# Editing an antibody against a Desulfomonile tiedjei protein

The target is a putative transcriptional regulator from Desulfomonile tiedjei, possibly just one domain of it, and the binder is an antibody Fv. Every structure and outcome here is computed, and none is measured.

Target sequence: MNEPTRTQYETGEETEDLTELFNEIKKLEFSREAEIFKALGHPVRLKIVYGLLKVGGCNVKNMQECLGLHQATVSQHLIHLKSRGIITSTRQGLEMIYSVTDVWAKCIVDNIEKKLKESQS

Starting design: VH: EVQLVESGGGLVQPGGSLRLSCAASGFTFSSYSMNWVRQAPGKGLEWVANIKGIYGLQYYVDSVRGRFTISRDNAKNSLYLQMNSLRAEDTAVYYCARDLNPIGGGFSSAFEYWGQGTLVTVSS VL: DIQMTQSPSTLSASVGDRVTITCRASQSVFDFLAWYQQKPRKAPKLLIYKASTLQSGVPSRFSGSGSGTEFTLTISSLQPDDFATYYCQQDIVYPYTFGGGTKVEIK

This is the structural model for those sequences.
Amino acid sequence: MNEPTRTQYETGEETEDLTELFNEIKKLEFSREAEIFKALGHPVRLKIVYGLLKVGGCNVKNMQECLGLHQATVSQHLIHLKSRGIITSTRQGLEMIYSVTDVWAKCIVDNIEKKLKESQS
Amino acid sequence: EVQLVESGGGLVQPGGSLRLSCAASGFTFSSYSMNWVRQAPGKGLEWVANIKGIYGLQYYVDSVRGRFTISRDNAKNSLYLQMNSLRAEDTAVYYCARDLNPIGGGFSSAFEYWGQGTLVTVSS
Amino acid sequence: DIQMTQSPSTLSASVGDRVTITCRASQSVFDFLAWYQQKPRKAPKLLIYKASTLQSGVPSRFSGSGSGTEFTLTISSLQPDDFATYYCQQDIVYPYTFGGGTKVEIK
């Protein structure tokens, strides 16, 4: 597709600047980032990830008690998070322990907490 | 004053076992994740294992998974590393280290306090 | 695993010099990076965490900068007490990994 904006702008240096900007934007993928935001863009899943980071991991029963949710609801969200590589599960004894493994998820939650603490003062 | 004191190092043959201990004082032990970090003679630092203060979730570097077991006794303010099937490449000074932040604190896991280390030598 | 690469491996400097040590991560660790100082036969000492936050009791001549994949530890005016080995460490995900170290030597 040609760069039609060139004919709509004054000639000269400003037209060339916008063309380079648009070319840079077209190269961006954002695929993984968008999946992370979609997964964390649910209040329950955000609470799960926040809690797992705060305690370092836990089992489904502890998450149910903490969140006040039915097991089926918690399990659905865990499957959603795990299938996208945000959390992982490890067997320790008879329990399945979940923990956060995604670097983007940890960064996002860290920044959300900083904003929340600023608004609480 | 926060203190971490390792013990239990020594000379062991390949295939042998040792149990390292770390006595902690000066802080609420159960509130912090604890780590073992090792350093082979003349080499750099390598994180070995972590255990969380609540729920006891354990993490290991791949080279020790299945051979080493990290554990803790919060009533005794003690951290342990059970090392089985030892190899020559496990020879190192082993440090006990505490995470910077307690459970419920910030998300950085830098190591604020370190013990002085205990030497493990695996040699025929 | 996130690989951490330090450069240089060895650095010779005089008292009073500005010293810069570089750490590169194989993928973004955002600002989850720490710096340690280690002297022979002693445990490492935490200098900086979260890329740029100075640990309590660390002299202000130490500073950290960077984010993402490239980080710098700077000593603004090298002192005799600063001849040591320095390590970077990412603390965003397990396994936590260290750089190979930078030995700062006199002259």

Heavy-chain residues carry the prefix H:, light-chain residues L:, and target residues none. Numbering is sequential along each chain.

In the starting design, CDR-H3 lies against the helix ending at Val55, with H:Phe107 reaching between it and the helix bearing Lys106 and Asp110. The light chain covers that second helix, while CDR-H2 meets the loop around Gly56 and the strands beside it. Each step is compared with the baseline, the best design so far.

## Step 1: leucine in place of H:Phe107

Does this CDR-H3 position need an aromatic ring?

Result: The edit is predicted to be harmless, and the baseline stays. Phenylalanine touches Tyr50, Leu53, Lys54, Val109, Asp110 and Glu113. Leucine gives up Tyr50, Lys54 and Glu113, but keeps the others and the backbone hydrogen bond to Lys106, against which it now also rests. Covering the greasy center of the patch seems to be enough.

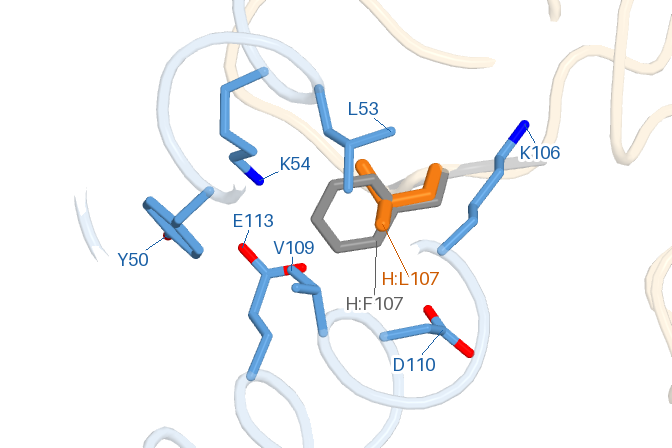
Leucine (orange) in place of H:Phe107 (gray), with target residues in blue, including Leu53, Lys106 and Val109. In every panel, a dashed line is a polar contact in that particular model; the description keeps to bonds found in a majority of the models.

## Step 2: valine in place of L:Ile92

What does a shorter branched side chain do in CDR-L3?

Result: Predicted binding is about the same, so isoleucine remains. Both residues lean on Val103 and hydrogen-bond to Lys106 through their backbone, suggesting that isoleucine's extra carbon matters little. Elsewhere, H:Ile54 picks up contact with Val55.

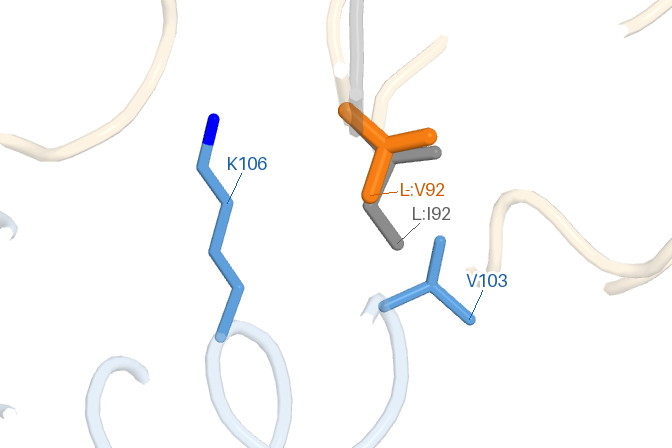
Valine in place of L:Ile92, near Val103 and Lys106.

## Step 3: glutamine in place of L:Ile92

How does a polar side chain fare at the same spot?

Result: Predicted affinity is lower, and the edit is dropped. Glutamine hydrogen-bonds to the backbone of Val103, but the nonpolar contact with that residue and the bond to Lys106 disappear. L:Phe30 also leaves Val103, although H:Phe107 gains Lys106 and L:Phe32 gains Cys107. Given that valine is tolerated, the position probably prefers a nonpolar side chain.

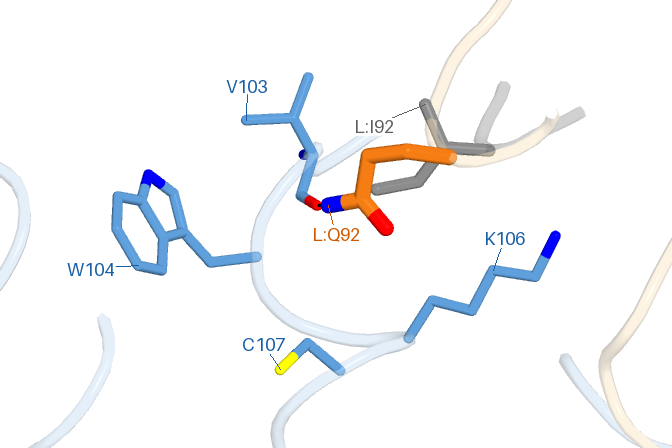
Glutamine in place of L:Ile92, with Val103, Trp104, Lys106 and Cys107.

## Step 4: glutamate in place of L:Asp31

What happens when this CDR-L1 acid grows longer?

Result: The design scores level with the baseline, which is retained. Aspartate sits near the like-charged Asp110, whereas glutamate has no lasting contact with the target. Any repulsion it relieves appears to be minor.

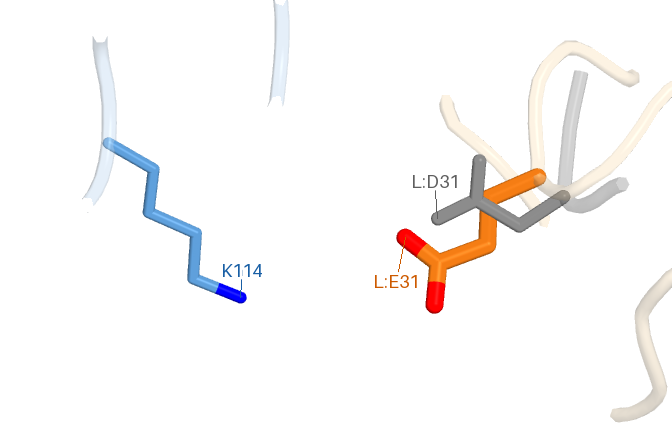
Glutamate in place of L:Asp31, near Lys114.

## Step 5: phenylalanine in place of H:Leu57, serine in place of H:Gly105

Is there room for larger residues in CDR-H2 and CDR-H3?

Result: The pair is predicted to be harmful and is set aside. In the baseline, H:Leu57 lies against Gln92 and Ile97, and the backbone of H:Gly105 bonds to Lys54. The variant cannot be placed reliably, so its contacts are unknown. Crowding by the ring or lost glycine flexibility could be responsible.

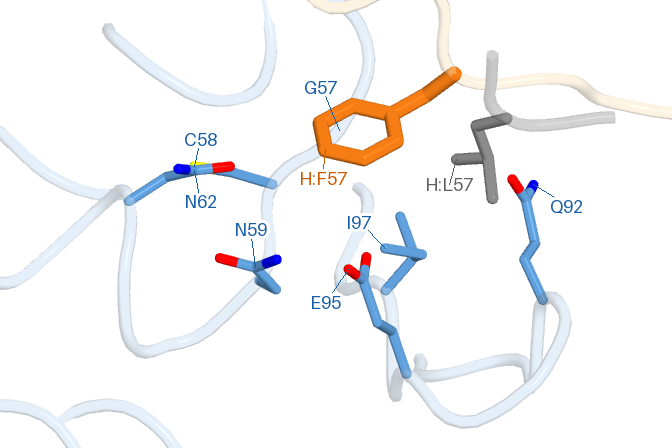
Phenylalanine in place of H:Leu57, with target residues including Gln92 and Ile97.

## Step 6: proline in place of L:Tyr94

What does proline do to CDR-L3?

Result: Predicted binding is stronger, and this becomes the baseline. Neither residue makes sustained contact with the target, and the shifts appear in CDR-H2. H:Ile54 now touches Val55 and forms a backbone-to-backbone hydrogen bond with it. H:Lys52 leaves Gly56 and approaches the like-charged Lys106, while H:Tyr55 stops resting against Asn62. Proline restricts the backbone, so it may act indirectly by changing how the loops settle.

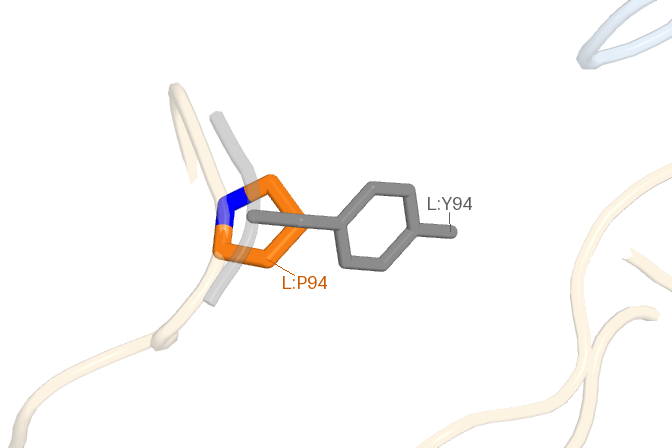
Proline in place of L:Tyr94, with no target residue close enough to draw.

## Step 7: leucine in place of H:Gly53, lysine in place of H:Leu57

How does CDR-H2 take added bulk and a positive charge?

Result: This variant is expected to be a weaker binder, so neither edit is kept. Like the glycine, the new leucine only grazes the target. Lysine keeps the Ile97 contact and adds Gly56. The shifts from step 6 largely reverse: H:Ile54 loses its hold on Val55, H:Lys52 returns to Gly56, and H:Tyr55 lies against Val55 and Asn62 again. That rearrangement may be the cost, but either edit could cause it.

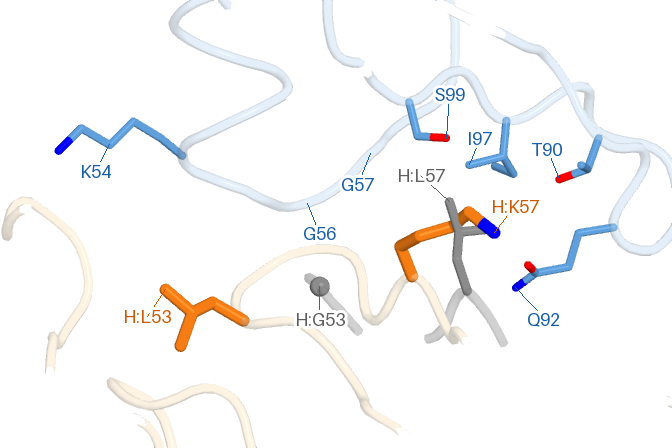
Leucine in place of H:Gly53 and lysine in place of H:Leu57, with target residues including Lys54, Gly56 and Ile97.

## Step 8: glutamine in place of H:Tyr55, isoleucine in place of L:Phe30

What follows from replacing an aromatic residue in each chain?

Result: Predicted affinity is far lower, and the baseline stands. H:Tyr55 had been touching Cys58, Asn59 and Ile97, with hydrogen bonds to Asn59, Asn62 and, through its backbone, Gln92. L:Phe30 had covered Val103, Trp104 and Cys107. No dependable binding arrangement emerges for the variant. The rings may anchor opposite sides of the site, though their separate contributions are unresolved.

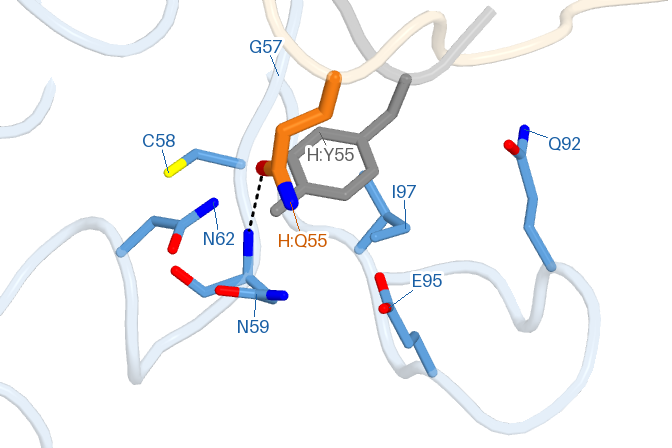
Glutamine in place of H:Tyr55, with target residues including Cys58, Asn59, Asn62 and Ile97.

## Step 9: leucine in place of H:Ile103, threonine in place of H:Gly105

How does CDR-H3 respond to a different pattern of branching?

Result: The variant scores below the baseline and is discarded. Isoleucine sits against Val55, while leucine merely brushes Lys54 and Val55. Threonine preserves glycine's backbone bond to Lys54. Looser packing or strain from a branched residue in a glycine-rich loop could each explain the decline.

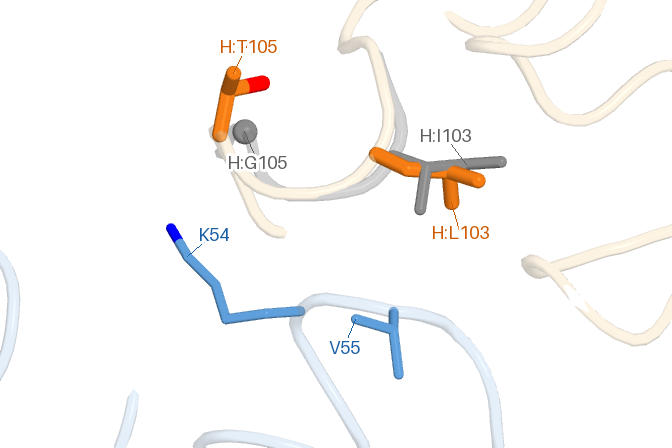
Leucine in place of H:Ile103 and threonine in place of H:Gly105, beside Lys54 and Val55.

## Step 10: leucine in place of H:Phe107

Does this edit behave differently with L:Pro94 present?

Result: It is again predicted to be harmless, and phenylalanine stays. Leucine touches Leu53, Lys106 and Asp110 and retains the backbone bond to Lys106. This time Val109 drops out along with Tyr50, Lys54 and Glu113, so the ring's wider reach again looks dispensable.

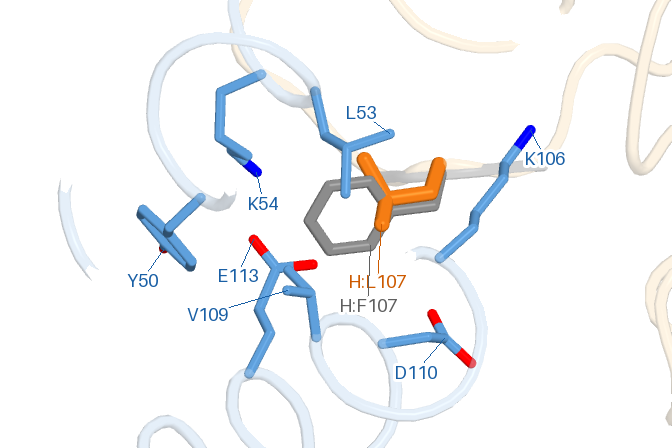
Leucine in place of H:Phe107, with target residues including Leu53, Lys106 and Asp110.

## Step 11: threonine in place of L:Val93

What does a hydroxyl group do at this CDR-L3 position?

Result: The edit is predicted to be helpful and joins the baseline. Valine and threonine have similar shapes, and both rest against Val103, so the contacts do not explain the gain. A more polar side chain may simply suit a partly exposed position.

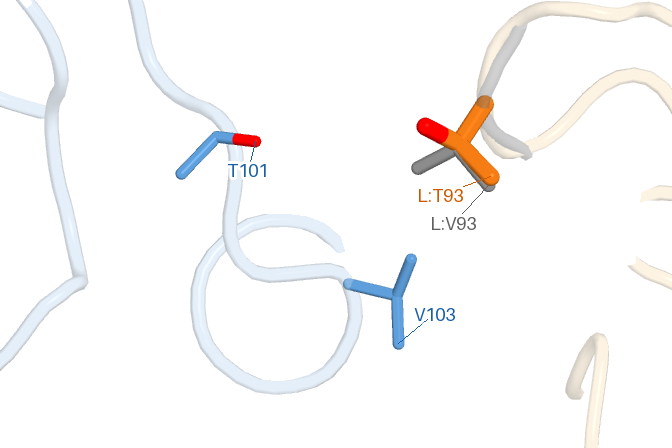
Threonine in place of L:Val93, near Thr101 and Val103.

## Step 12: valine in place of H:Ile103

Does the length of this CDR-H3 side chain matter?

Result: Predicted affinity is essentially unchanged, and isoleucine is retained. Valine keeps the Val55 contact. Both branch right next to the backbone, unlike the leucine of step 9, which hints that shape matters more than length, though that leucine came with another edit.

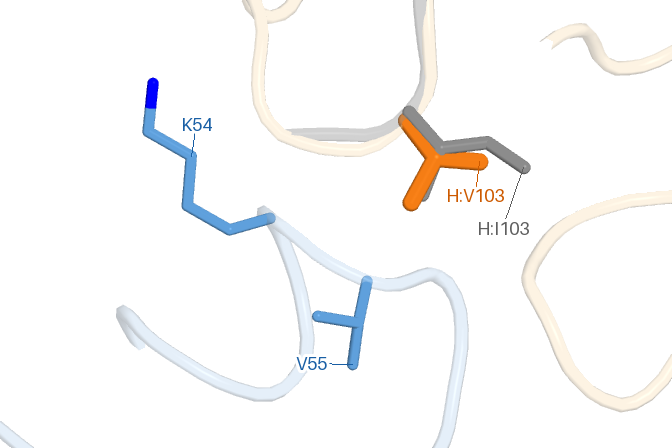
Valine in place of H:Ile103, beside Lys54 and Val55.

## Step 13: leucine in place of H:Ile54

How does moving a branch point affect CDR-H2?

Result: The variant is expected to bind about as well, leaving the baseline as it is. Leucine loses the packing against Val55 but keeps the bond between the two backbones, which may be the more important interaction.

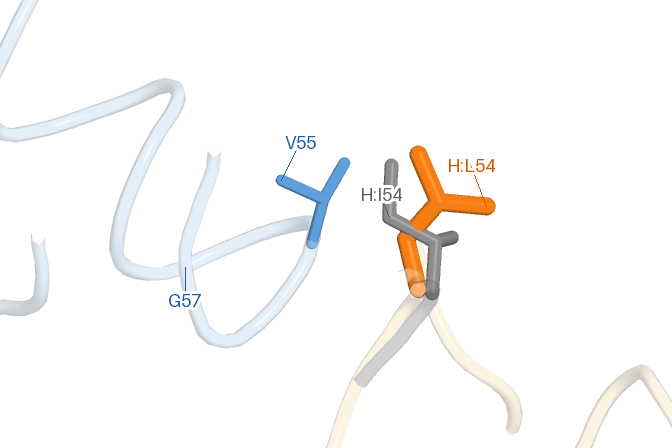
Leucine in place of H:Ile54, near Val55 and Gly57.

## Step 14: leucine in place of H:Tyr55

Can a plain hydrophobic side chain stand in for this tyrosine?

Result: Predicted binding is weaker, so tyrosine stays. Leucine keeps only Cys58, losing Ile97 and the hydrogen bonds to Asn59, Asn62 and Gln92. New contacts from H:Lys52 to Gly56 and from H:Leu57 to Gln92 do not make up for it. This partly polar surface appears to suit a broad ring that can also hydrogen-bond.

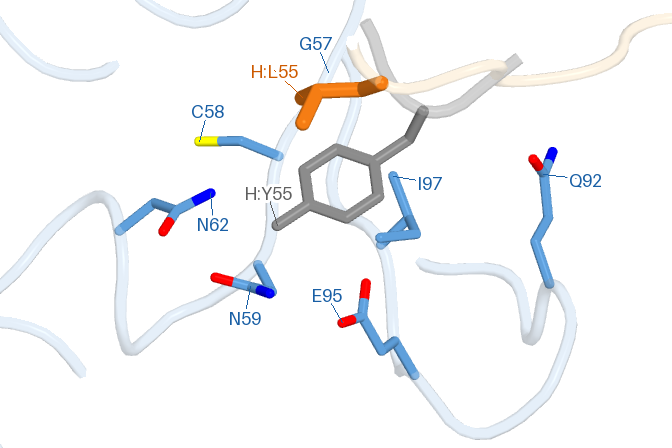
Leucine in place of H:Tyr55, with target residues including Cys58, Asn59, Asn62 and Gln92.

## Step 15: arginine in place of H:Phe107, glutamine in place of L:Lys50

What if the positive charge facing Asp110 comes from CDR-H3 instead of CDR-L2?

Result: The design scores far below the baseline, and both edits are dropped. Arginine forms salt bridges with Asp110 and Glu113 and bonds to the backbone of Val109. However, it abandons Tyr50, Leu53, Lys54 and the backbone bond to Lys106. Glutamine loses lysine's salt bridge to Asp110, along with its proximity to the like-charged Lys114. The new ion pairs apparently cannot offset the combined losses, and neither edit can be singled out.

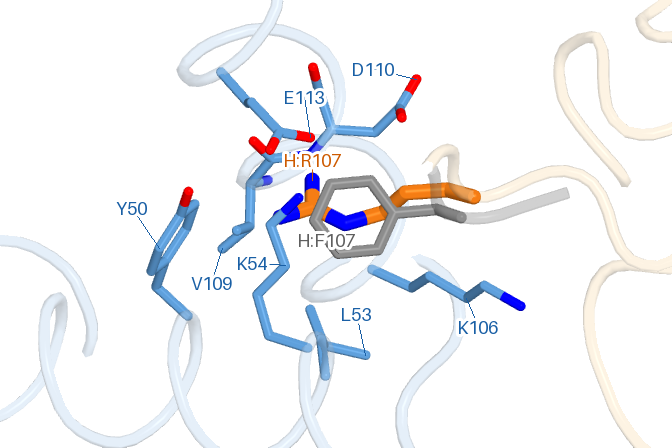
Arginine in place of H:Phe107, with target residues including Leu53, Val109, Asp110 and Glu113.

## Step 16: asparagine in place of H:Ser33, glutamate in place of H:Ser109

What comes of enlarging serines in CDR-H1 and CDR-H3?

Result: Predicted affinity is higher, and both edits enter the baseline. Neither serine engages the target consistently, nor does the asparagine. Glutamate forms a salt bridge with Lys106, while H:Tyr55 loses some packing against Asn59. Pairing that lysine, which lies near the positive H:Lys52, is a plausible reason, but glutamate is never tested alone.

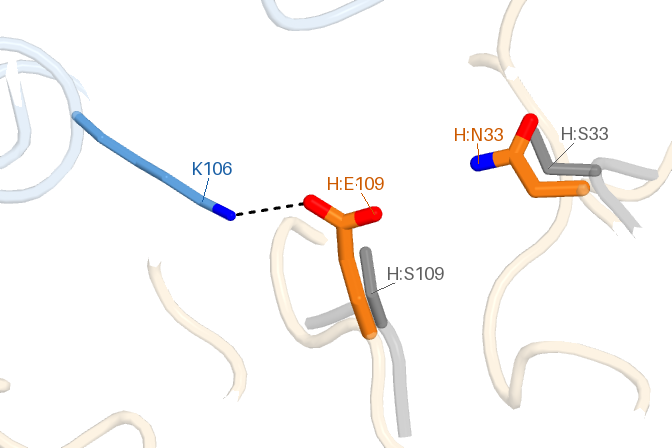
Asparagine in place of H:Ser33 and glutamate in place of H:Ser109, with Lys106.

## Step 17: histidine in place of L:Phe32

How does a smaller, more polar ring fare in CDR-L1?

Result: The edit is predicted to be harmful and is not adopted. Phenylalanine lies against Lys106 and Asp110, whereas histidine only skims Asp110. H:Phe107 also loses its backbone bond to Lys106, though L:Ile92 gains packing there and H:Tyr55 regains it at Asn59. The larger nonpolar ring probably helps hold the lysine's long side chain in position.

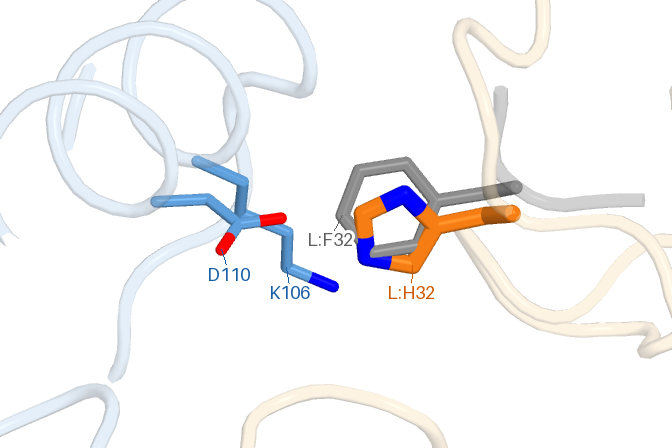
Histidine in place of L:Phe32, beside Lys106 and Asp110.

## The best design

The design from step 16 is the best overall, carrying L:Pro94, L:Thr93, H:Asn33 and H:Glu109. Its predicted binding is far stronger than the starting design's, and its interface is modelled with confidence.

Final design: VH: EVQLVESGGGLVQPGGSLRLSCAASGFTFSSYNMNWVRQAPGKGLEWVANIKGIYGLQYYVDSVRGRFTISRDNAKNSLYLQMNSLRAEDTAVYYCARDLNPIGGGFSEAFEYWGQGTLVTVSS VL: DIQMTQSPSTLSASVGDRVTITCRASQSVFDFLAWYQQKPRKAPKLLIYKASTLQSGVPSRFSGSGSGTEFTLTISSLQPDDFATYYCQQDITPPYTFGGGTKVEIK

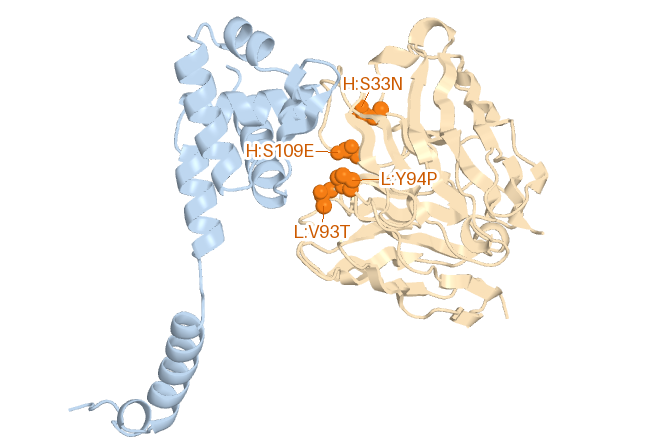
The final complex, with the target in pale blue, the binder in pale orange and the side chains that differ from the start as orange spheres.

## What this target wants from a binder

The predictions favor surrounding Lys106 with a phenylalanine at L:32, backbone hydrogen bonds from H:107 and L:92, and probably an acid at H:109. Nearby, they favor a hydrophobic residue at H:107 against Leu53, either phenylalanine or leucine, and isoleucine or valine at L:92 against Val103. In the same light-chain loop, threonine is preferred at L:93 and proline at L:94.

Across the site, they favor tyrosine at H:55 for its combination of packing and hydrogen bonding. The best design also grips Lys54 and Val55 through the backbones of H:Gly104, H:Gly105 and H:Ile54, with isoleucine at H:103, where valine does equally well.

The clearest edits to avoid are glutamine at L:92, histidine at L:32 and leucine at H:55. Arginine at H:107 and replacements for L:Phe30, L:Lys50, H:Gly53, H:Leu57 or H:Gly105 also call for caution, although those are predicted to be harmful only as parts of pairs.